A phenylalanine at the very end of the target chain stands out at this site: it is an aromatic loop residue beside a helical surface rich in glutamates and lysines. The target is a bacterial HEPN domain-containing protein, and the binder is a 112-residue nanobody.

Target sequence: MKESLQSLIDKASRSLKAAERLLEERDFDFSASRSYYAMFYMAEALLFSKGLSFSKHSAVISAFYEYFVKPGIFPKELHQAFHHAFEQRQEGEYGFTRPFPEEEAQALLQKAKEFVEELKAHLVKGF

Starting nanobody: EVQLVESGGGLVQAGGSLRLSCVASGIIDSSDVLAWYRQPPGNERDWVATITVRRTDYADSVKGRFTVSRDNAKNTLYLQMNSLEPEDTATYYCWDLDLAIWGQGTLVTVSS

This is the structural model for those sequences.
């Protein structure tokens, strides 16, 4: 049980490091993807700590809102950042017709760092 | 390979102050969430304080009396404890969330 939780936290942390390296290498679409996965794995870790897991990405995003944002544990801005990152991952236009913008990749990474930090700070209170 | 070592504990009179240190040994990639916990004699371990890159958080019982800080150049986490009370008597531990490791602890005894 603890091993599965720590594995998700580790994946979130490793995803942030990968996103940063990819941004430095100017691989903006892959950096944005890793930023999203950092938030996703961290949200999964938080939900897992409450005994919850989901098979769909959209269900994880919705459950994060329902269990942690709606009750006031986290501000709406964290869910908005998470949902925005999810939408950017699904935008087909960036892959083939339009390069992913550097400024957007930078903003997503910063939001992912803040998101992961906030959720980790919450989790650590229960250890 | 990586170890956390707490120090600075001891005996202090109520109303007094202590500063605890937690030094990380070895090579670490980064630690962005560090925490202090305490275990009073015969009781469960309780969260005390957290420090991240952008914030600090405190348990209600220590707010205004304890301050957590870090010195990244020294790989050191600090806990400044002021206005100590007998109920602060405990073994204090540091925790690194990303490494999932505990230190061995440092005993703080507050006498009335």
């Amino acid at each position: 049980m603890k091993e599965s939780l720590q594995s998700l936290i580790d994946k979130a942390s490793r995803s942030l490091k990968a996103a940063e390296r990819l941004l430095e290498e100017r691989d903006f679409d892959f950096s944005a993807s890793r930023s999203y996965y950092a938030m996703f794995y961290m949200a999964e870790a938080l939900l897992f700590s409450k005994g919850l897991s989901f098979s769909k990405h959209s269900a994880v995003i919705s459950a994060f809102y329902e269990y942690f944002v709606k009750p006031g544990i986290f501000p709406k801005e964290l869910h908005q950042a998470f949902h925005h990152a999810f939408e950017q991952r699904q935008e087909g236009e960036y892959g083939f017709t339009r390069p992913f913008p550097e400024e957007e990749a930078q903003a997503l990474l910063q939001k992912a760092k803040e998101f992961v930090e906030e959720l980790k700070a919450h989790l650590v209170k229960g250890f | 390979e990586v170890q956390l070592v707490e120090s600075g504990g001891g005996l202090v009179q109520a109303g007094g102050s202590l500063r605890l240190s937690c030094v990380a040994s070895g090579i670490i990639d980064s630690s962005d969430v560090l925490a202090w916990y305490r275990q009073p004699p015969g009781n469960e371990r309780d969260w005390v304080a957290t420090i991240t890159v952008r914030r600090t958080d405190y348990a209600d019982s220590v707010k205004g009396r304890f301050t957590v800080s870090r010195d990244n150049a020294k790989n050191t986490l600090y806990l400044q404890m002021n206005s100590l009370e007998p109920e602060d008597t405990a073994t204090y531990y540091c925790w690194d969330l990303d490494l999932a490791i505990w230190g061995q602890g440092t005993l703080v005894t507050v006498s009335s």

Numbering runs sequentially along each chain rather than following an antibody scheme. Every structure here is modelled, and every outcome is a prediction computed from it, not a measurement.

At the start, the binder's CDR2 loop lies against target E117 and E118, while CDR3 reaches target Q6, S13, K120 and F127. CDR1 and the framework also touch the target. This design is the first running best.

## Position 97, tyrosine

Changing L to Y at position 97, in CDR3, gives a large predicted loss. The leucine rests against target K120 and F127, and its backbone hydrogen-bonds to target Q6. The variant cannot be placed reliably, so crowding by the larger, more polar ring is only a guess.

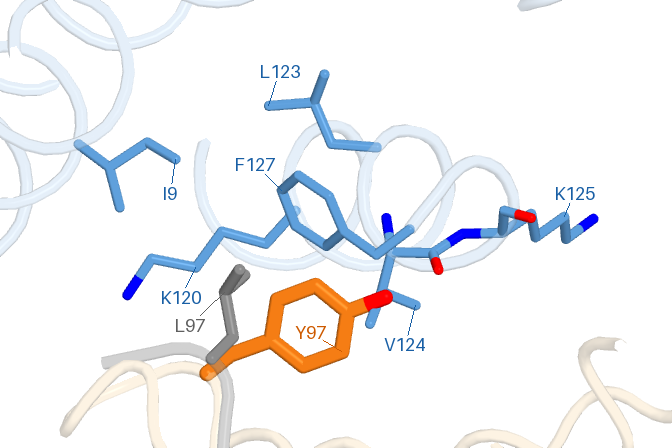
L to Y at position 97 is overlaid on the earlier pose, with the old side chain gray, the new one orange, and target residues including K120, V124 and F127 blue. Throughout, dashed lines are the polar contacts of just the one model drawn; the text follows the consensus of the predictions, so the two can differ.

## Position 55, isoleucine

With R to I at position 55, in CDR2, the variant comes out far ahead in the prediction. Arginine forms a salt bridge with target E118 but sits near the like charge of target K125. Isoleucine instead lies against target E117, E118 and A121. Binder D57 gains a salt bridge to target K125 and binder T50 reaches target A121, although binder D29 loses its bridge to target K17. Better packing and less repulsion probably outweigh the lost charge pairs. This becomes the running best.

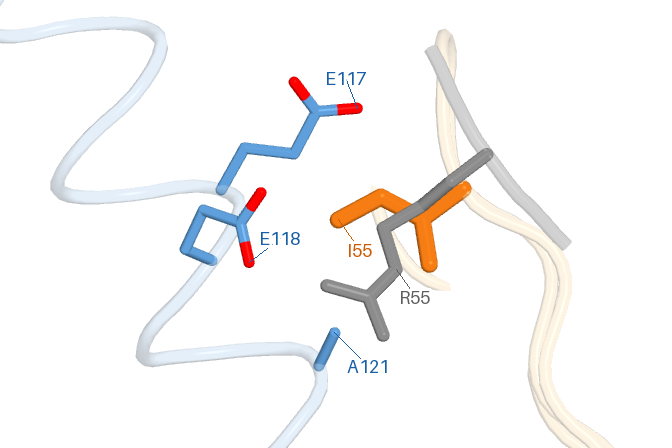
R to I at position 55 is shown with target E117, E118 and A121.

## Positions 50 and 100

Pairing T to I at position 50 with A to Q at position 100 brings a predicted loss. Binder I50 still touches target A121 and V124. Binder Q100 gains a hydrogen bond to target Q6, while the backbone of binder L97 loses its own. Neither mutation can be blamed alone.

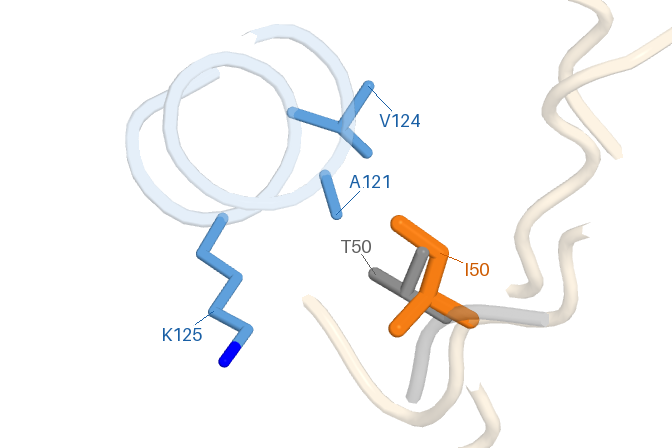
T to I at position 50 appears beside target A121, V124 and K125.

## Position 97, phenylalanine

L to F at position 97 makes binding less likely, by the model. The ring adds contact with target I9 and L123, but the backbone hydrogen bond to target Q6 disappears, as does binder A100's contact there. The extra bulk may shift CDR3.

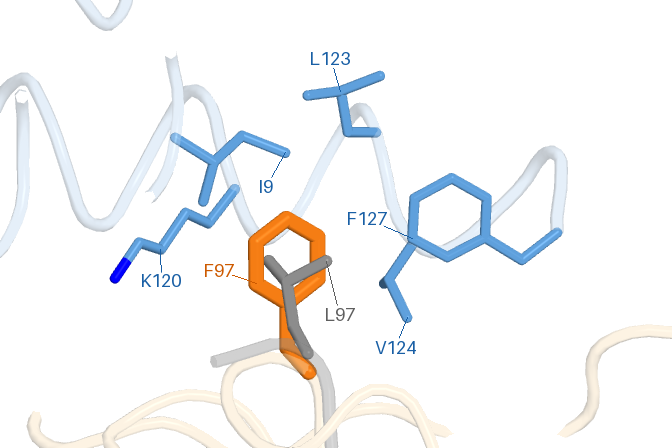
L to F at position 97 is drawn among target I9, K120, L123, V124 and F127.

## Position 54, valine

Mutating R to V at position 54 puts the variant far behind in the prediction. In the running best, this CDR2 arginine lies along target E114 and E117 and forms a salt bridge with the latter. Valine keeps only the backbone hydrogen bond to E117, suggesting that this acidic patch rewards length and positive charge.

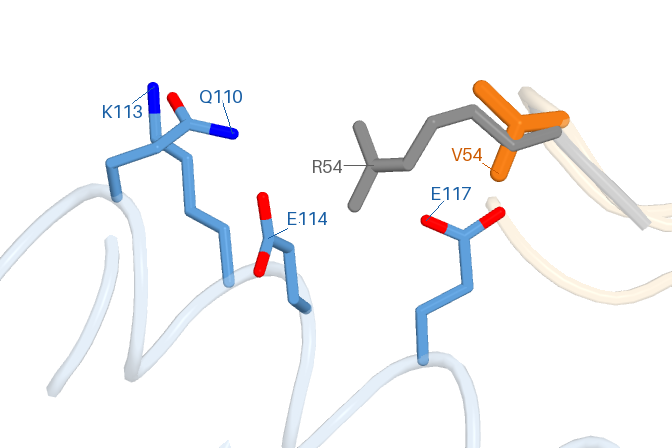
R to V at position 54 is shown near target E114 and E117.

## Position 54, isoleucine

R to I at position 54 produces a large predicted loss. No dependable pose emerges to compare with the arginine's contacts. Isoleucine cannot form a salt bridge with target E117, which may explain why a swap that suits position 55 fares poorly next door.

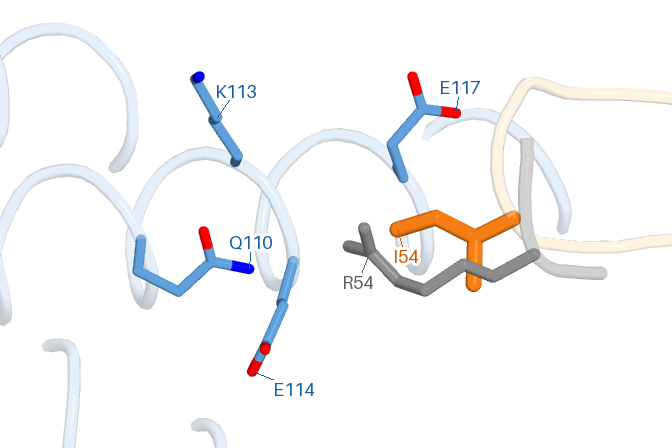
R to I at position 54 appears with target E114 and E117.

## Positions 54 and 55

Combining R to L at position 54 with I to R at position 55 leaves the variant much less likely to bind, by the model. Leucine touches target E117 without a salt bridge. The restored arginine pairs with target E118 but gives up isoleucine's packing, and binder T50 leaves target A121. Both mutations plausibly contribute.

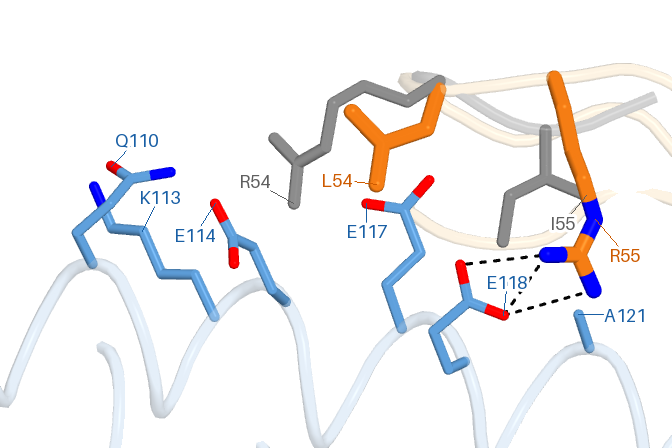
R to L at position 54 and I to R at position 55 are drawn with target E114, E117, E118 and A121.

## Position 97, glutamine

The variant with L to Q at position 97 falls far behind in the prediction. Glutamine adds a side-chain hydrogen bond to target Q6 and still touches target V124 and F127, but no longer K120. The new bond probably fails to repay the cost of putting a polar amide against a hydrophobic surface.

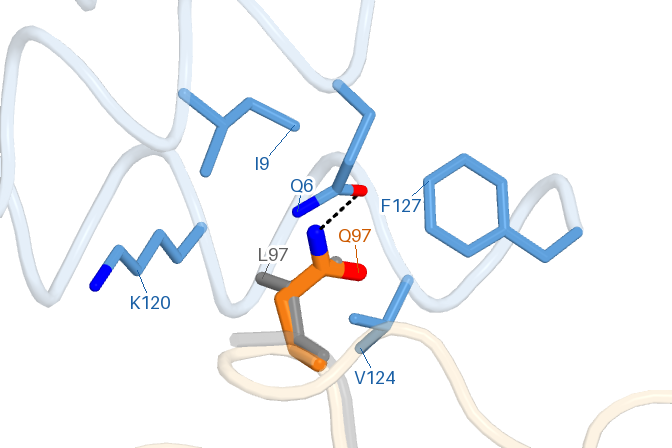
L to Q at position 97 is shown among target Q6, K120, V124 and F127.

## Position 52, arginine

T to R at position 52 causes a large predicted loss. The small CDR2 threonine sits against target E117 and hydrogen-bonds to it, whereas the variant's placement is uncertain. Despite its complementary charge, arginine may simply lack room.

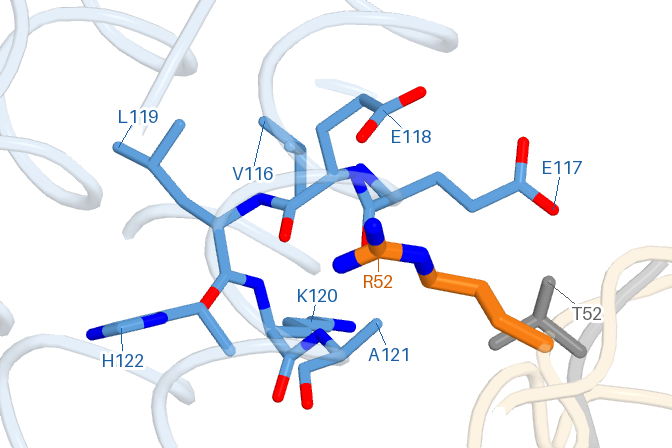
T to R at position 52 is overlaid on the earlier pose near target E117, E118 and A121.

## Position 53, tyrosine

With V to Y at position 53, the design comes out behind in the prediction. Both residues meet target E117 through the same backbone hydrogen bond, so the contacts do not explain the loss.

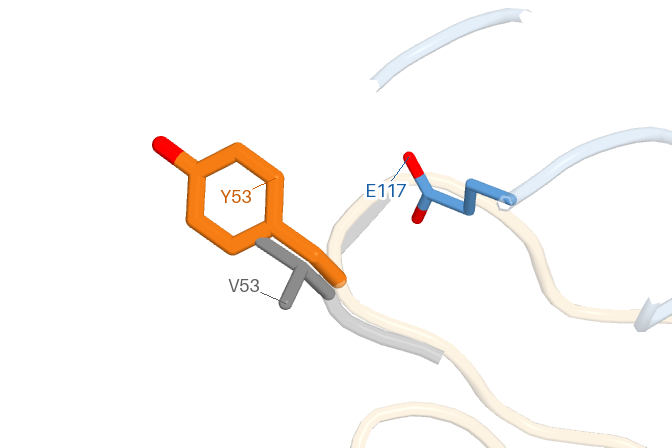
V to Y at position 53 appears beside target E117.

## Positions 50 and 52

Together, T to V at position 50 and T to S at position 52 yield a predicted gain. Valine keeps the contacts with target A121 and V124, serine keeps the hydrogen bond to target E117, and binder D57 now also leans on target K125. Valine may better match its nonpolar neighbours, but the effects are not separated. Both mutations enter the running best.

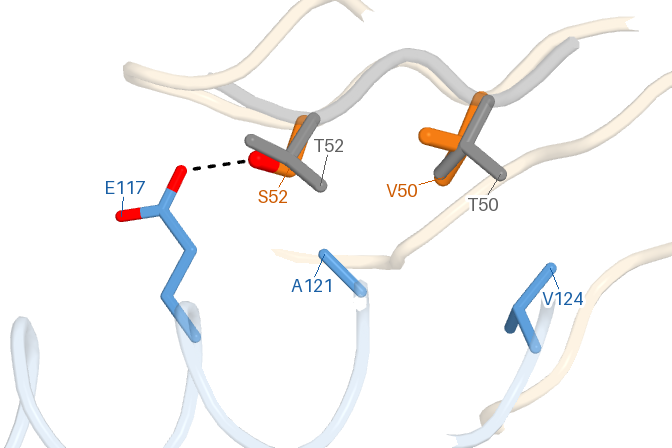
T to V at position 50 and T to S at position 52 are shown with target E117, A121 and V124.

## Position 52, asparagine

S to N at position 52 lowers the modelled likelihood of binding. Asparagine bonds to the backbone of target E117 in place of serine's contacts, and binder V53 and R54 lose their backbone hydrogen bonds to that glutamate. A modest increase in size seems to disturb the surrounding loop.

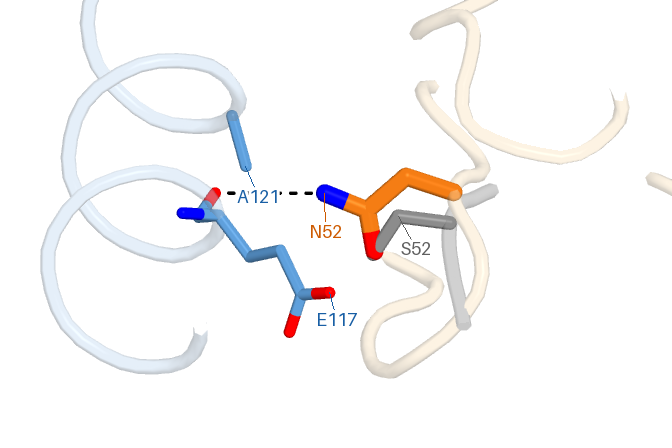
S to N at position 52 is drawn beside target E117 and A121.

## Positions 50 and 97

V to T at position 50 plus L to Q at position 97 lands far behind in the prediction. The original side chains both touch target V124, and the variant has no trustworthy pose for comparison. Glutamine was already costly alone, so it may account for much of the loss.

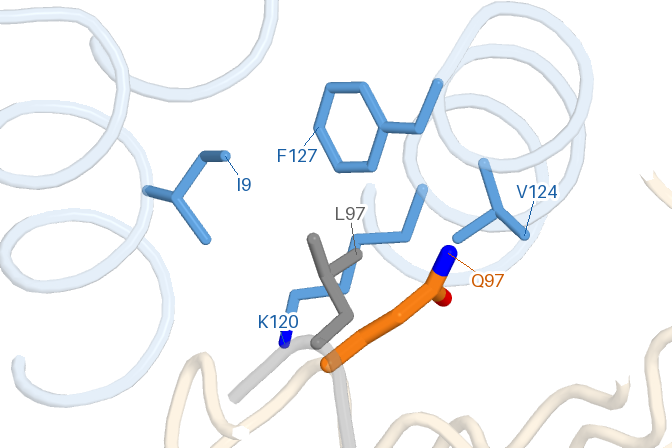
L to Q at position 97 is overlaid on the earlier pose among target I9, K120, V124 and F127.

## Position 55, glycine

Changing I to G at position 55 gives a large predicted loss. The packing against target E117, E118 and A121 vanishes at this position, and binder R54 loses its salt bridge to E117. Isoleucine therefore seems to contribute something of its own, beyond removing arginine's charge.

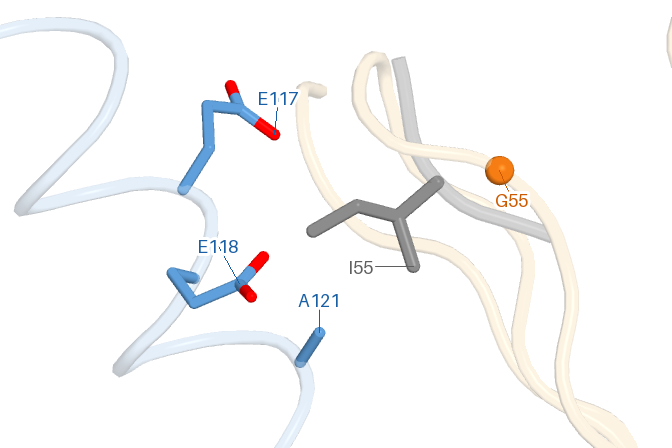
I to G at position 55 appears with target E117, E118 and A121.

## Position 53, arginine

V to R at position 53 leaves the prediction about level, and the running best stands. The backbone hydrogen bond to target E117 persists, and binder W95 picks up contact with target M1. The added charge finds no partner.

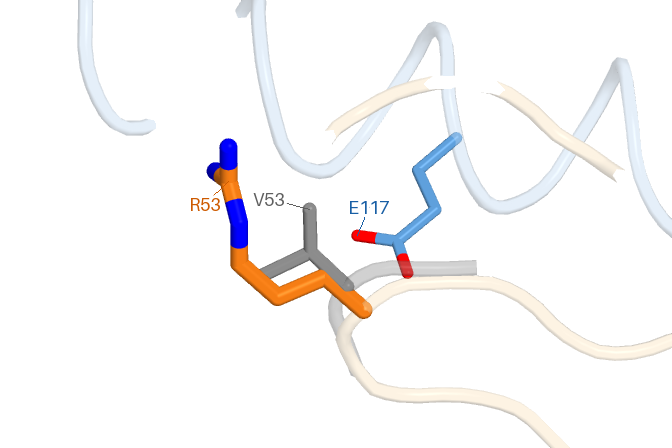
V to R at position 53 is shown beside target E117.

## Position 95, tyrosine

W to Y at position 95, in CDR3, makes the design more likely to bind, by the model, and joins the running best. Either ring rests on target F127, while binder R54 loses a salt bridge to target E118. These contacts do not account for the gain.

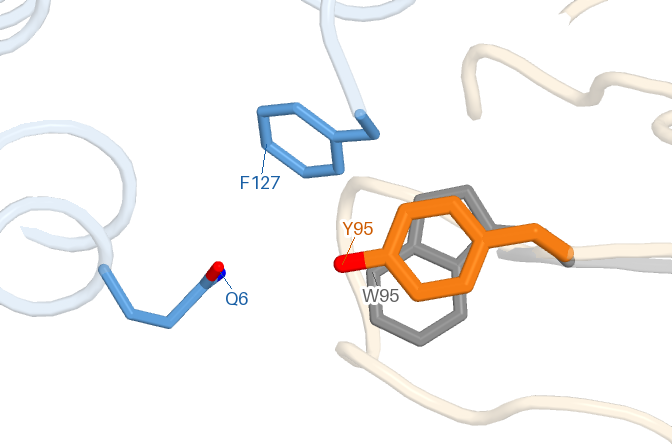
W to Y at position 95 is drawn with target Q6 and F127.

## Position 97, glycine

With L to G at position 97, the variant comes out behind in the prediction. Leucine's contacts with target Q6, V124 and F127 disappear, leaving glycine to graze target I9 and K120. Binder A35 also leaves target V124. Lost hydrophobic packing is the likely cost.

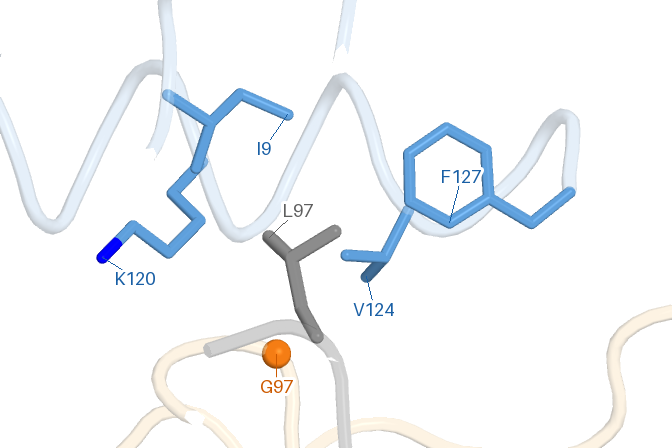
L to G at position 97 appears among target I9, K120, V124 and F127.

## Positions 52 and 54, lysine and histidine

S to K at position 52 with R to H at position 54 brings a large predicted loss. Lysine forms a salt bridge with target E118 but lacks serine's hydrogen bond to target E117. Histidine makes no lasting contact, and binder V53 loses its backbone bond to E117. The new charge pair apparently cannot replace that network.

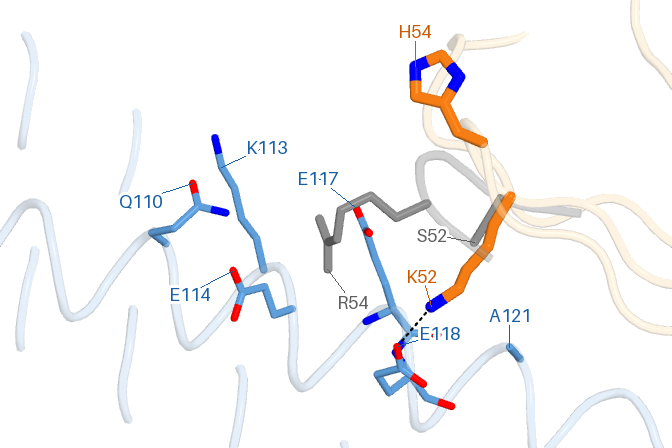
S to K at position 52 and R to H at position 54 are shown with target E114, E117, E118 and A121.

## Positions 52 and 54, valine and tryptophan

S to V at position 52 and R to W at position 54 together make binding less likely, by the model. Valine touches target E117 but has no hydroxyl to bond with it, and tryptophan only brushes target E114 and E117. Binder V53 loses its backbone bond, and binder I55 leaves target A121. Either mutation could be responsible.

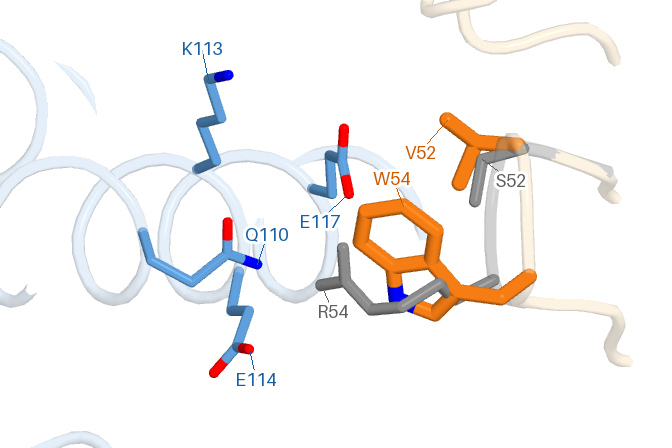
S to V at position 52 and R to W at position 54 appear near target E114 and E117.

## What the predictions favor

The overall best design carries T to V at position 50, T to S at position 52, R to I at position 55 and W to Y at position 95. It comes out far ahead of the start in the prediction, with a confidently modelled interface.

Final sequence: EVQLVESGGGLVQAGGSLRLSCVASGIIDSSDVLAWYRQPPGNERDWVAVISVRITDYADSVKGRFTVSRDNAKNTLYLQMNSLEPEDTATYYCYDLDLAIWGQGTLVTVSS

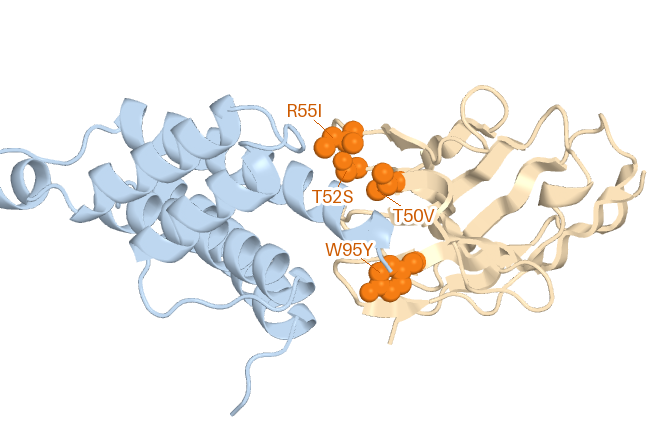
The final complex shows the target in pale blue and the binder in pale orange, with side chains that differ from the start as orange spheres.

The predictions favor a CDR2 organized around target E117: a small hydroxyl side chain at binder position 52, backbone hydrogen bonds from positions 53 and 54, and arginine at 54. Beside it, they favor isoleucine at 55 against target A121. Valine at 50 covers target A121 and V124, though its gain appears only together with serine at 52.

In CDR3, they favor tyrosine over tryptophan at 95, against target F127, and leucine at 97, against target K120, V124 and F127. Around this core, binder D57 and D98 pair with target K125 and K120 respectively, while framework Y37 and W47 meet the end of the target chain.

They disfavor larger side chains at 52, loss of arginine at 54, arginine or glycine at 55, tyrosine at 53, and aromatic, polar or glycine replacements at 97. On this modelled surface, a new hydrogen bond or salt bridge is seldom worth disturbing the hydrophobic packing or the bonds around target E117.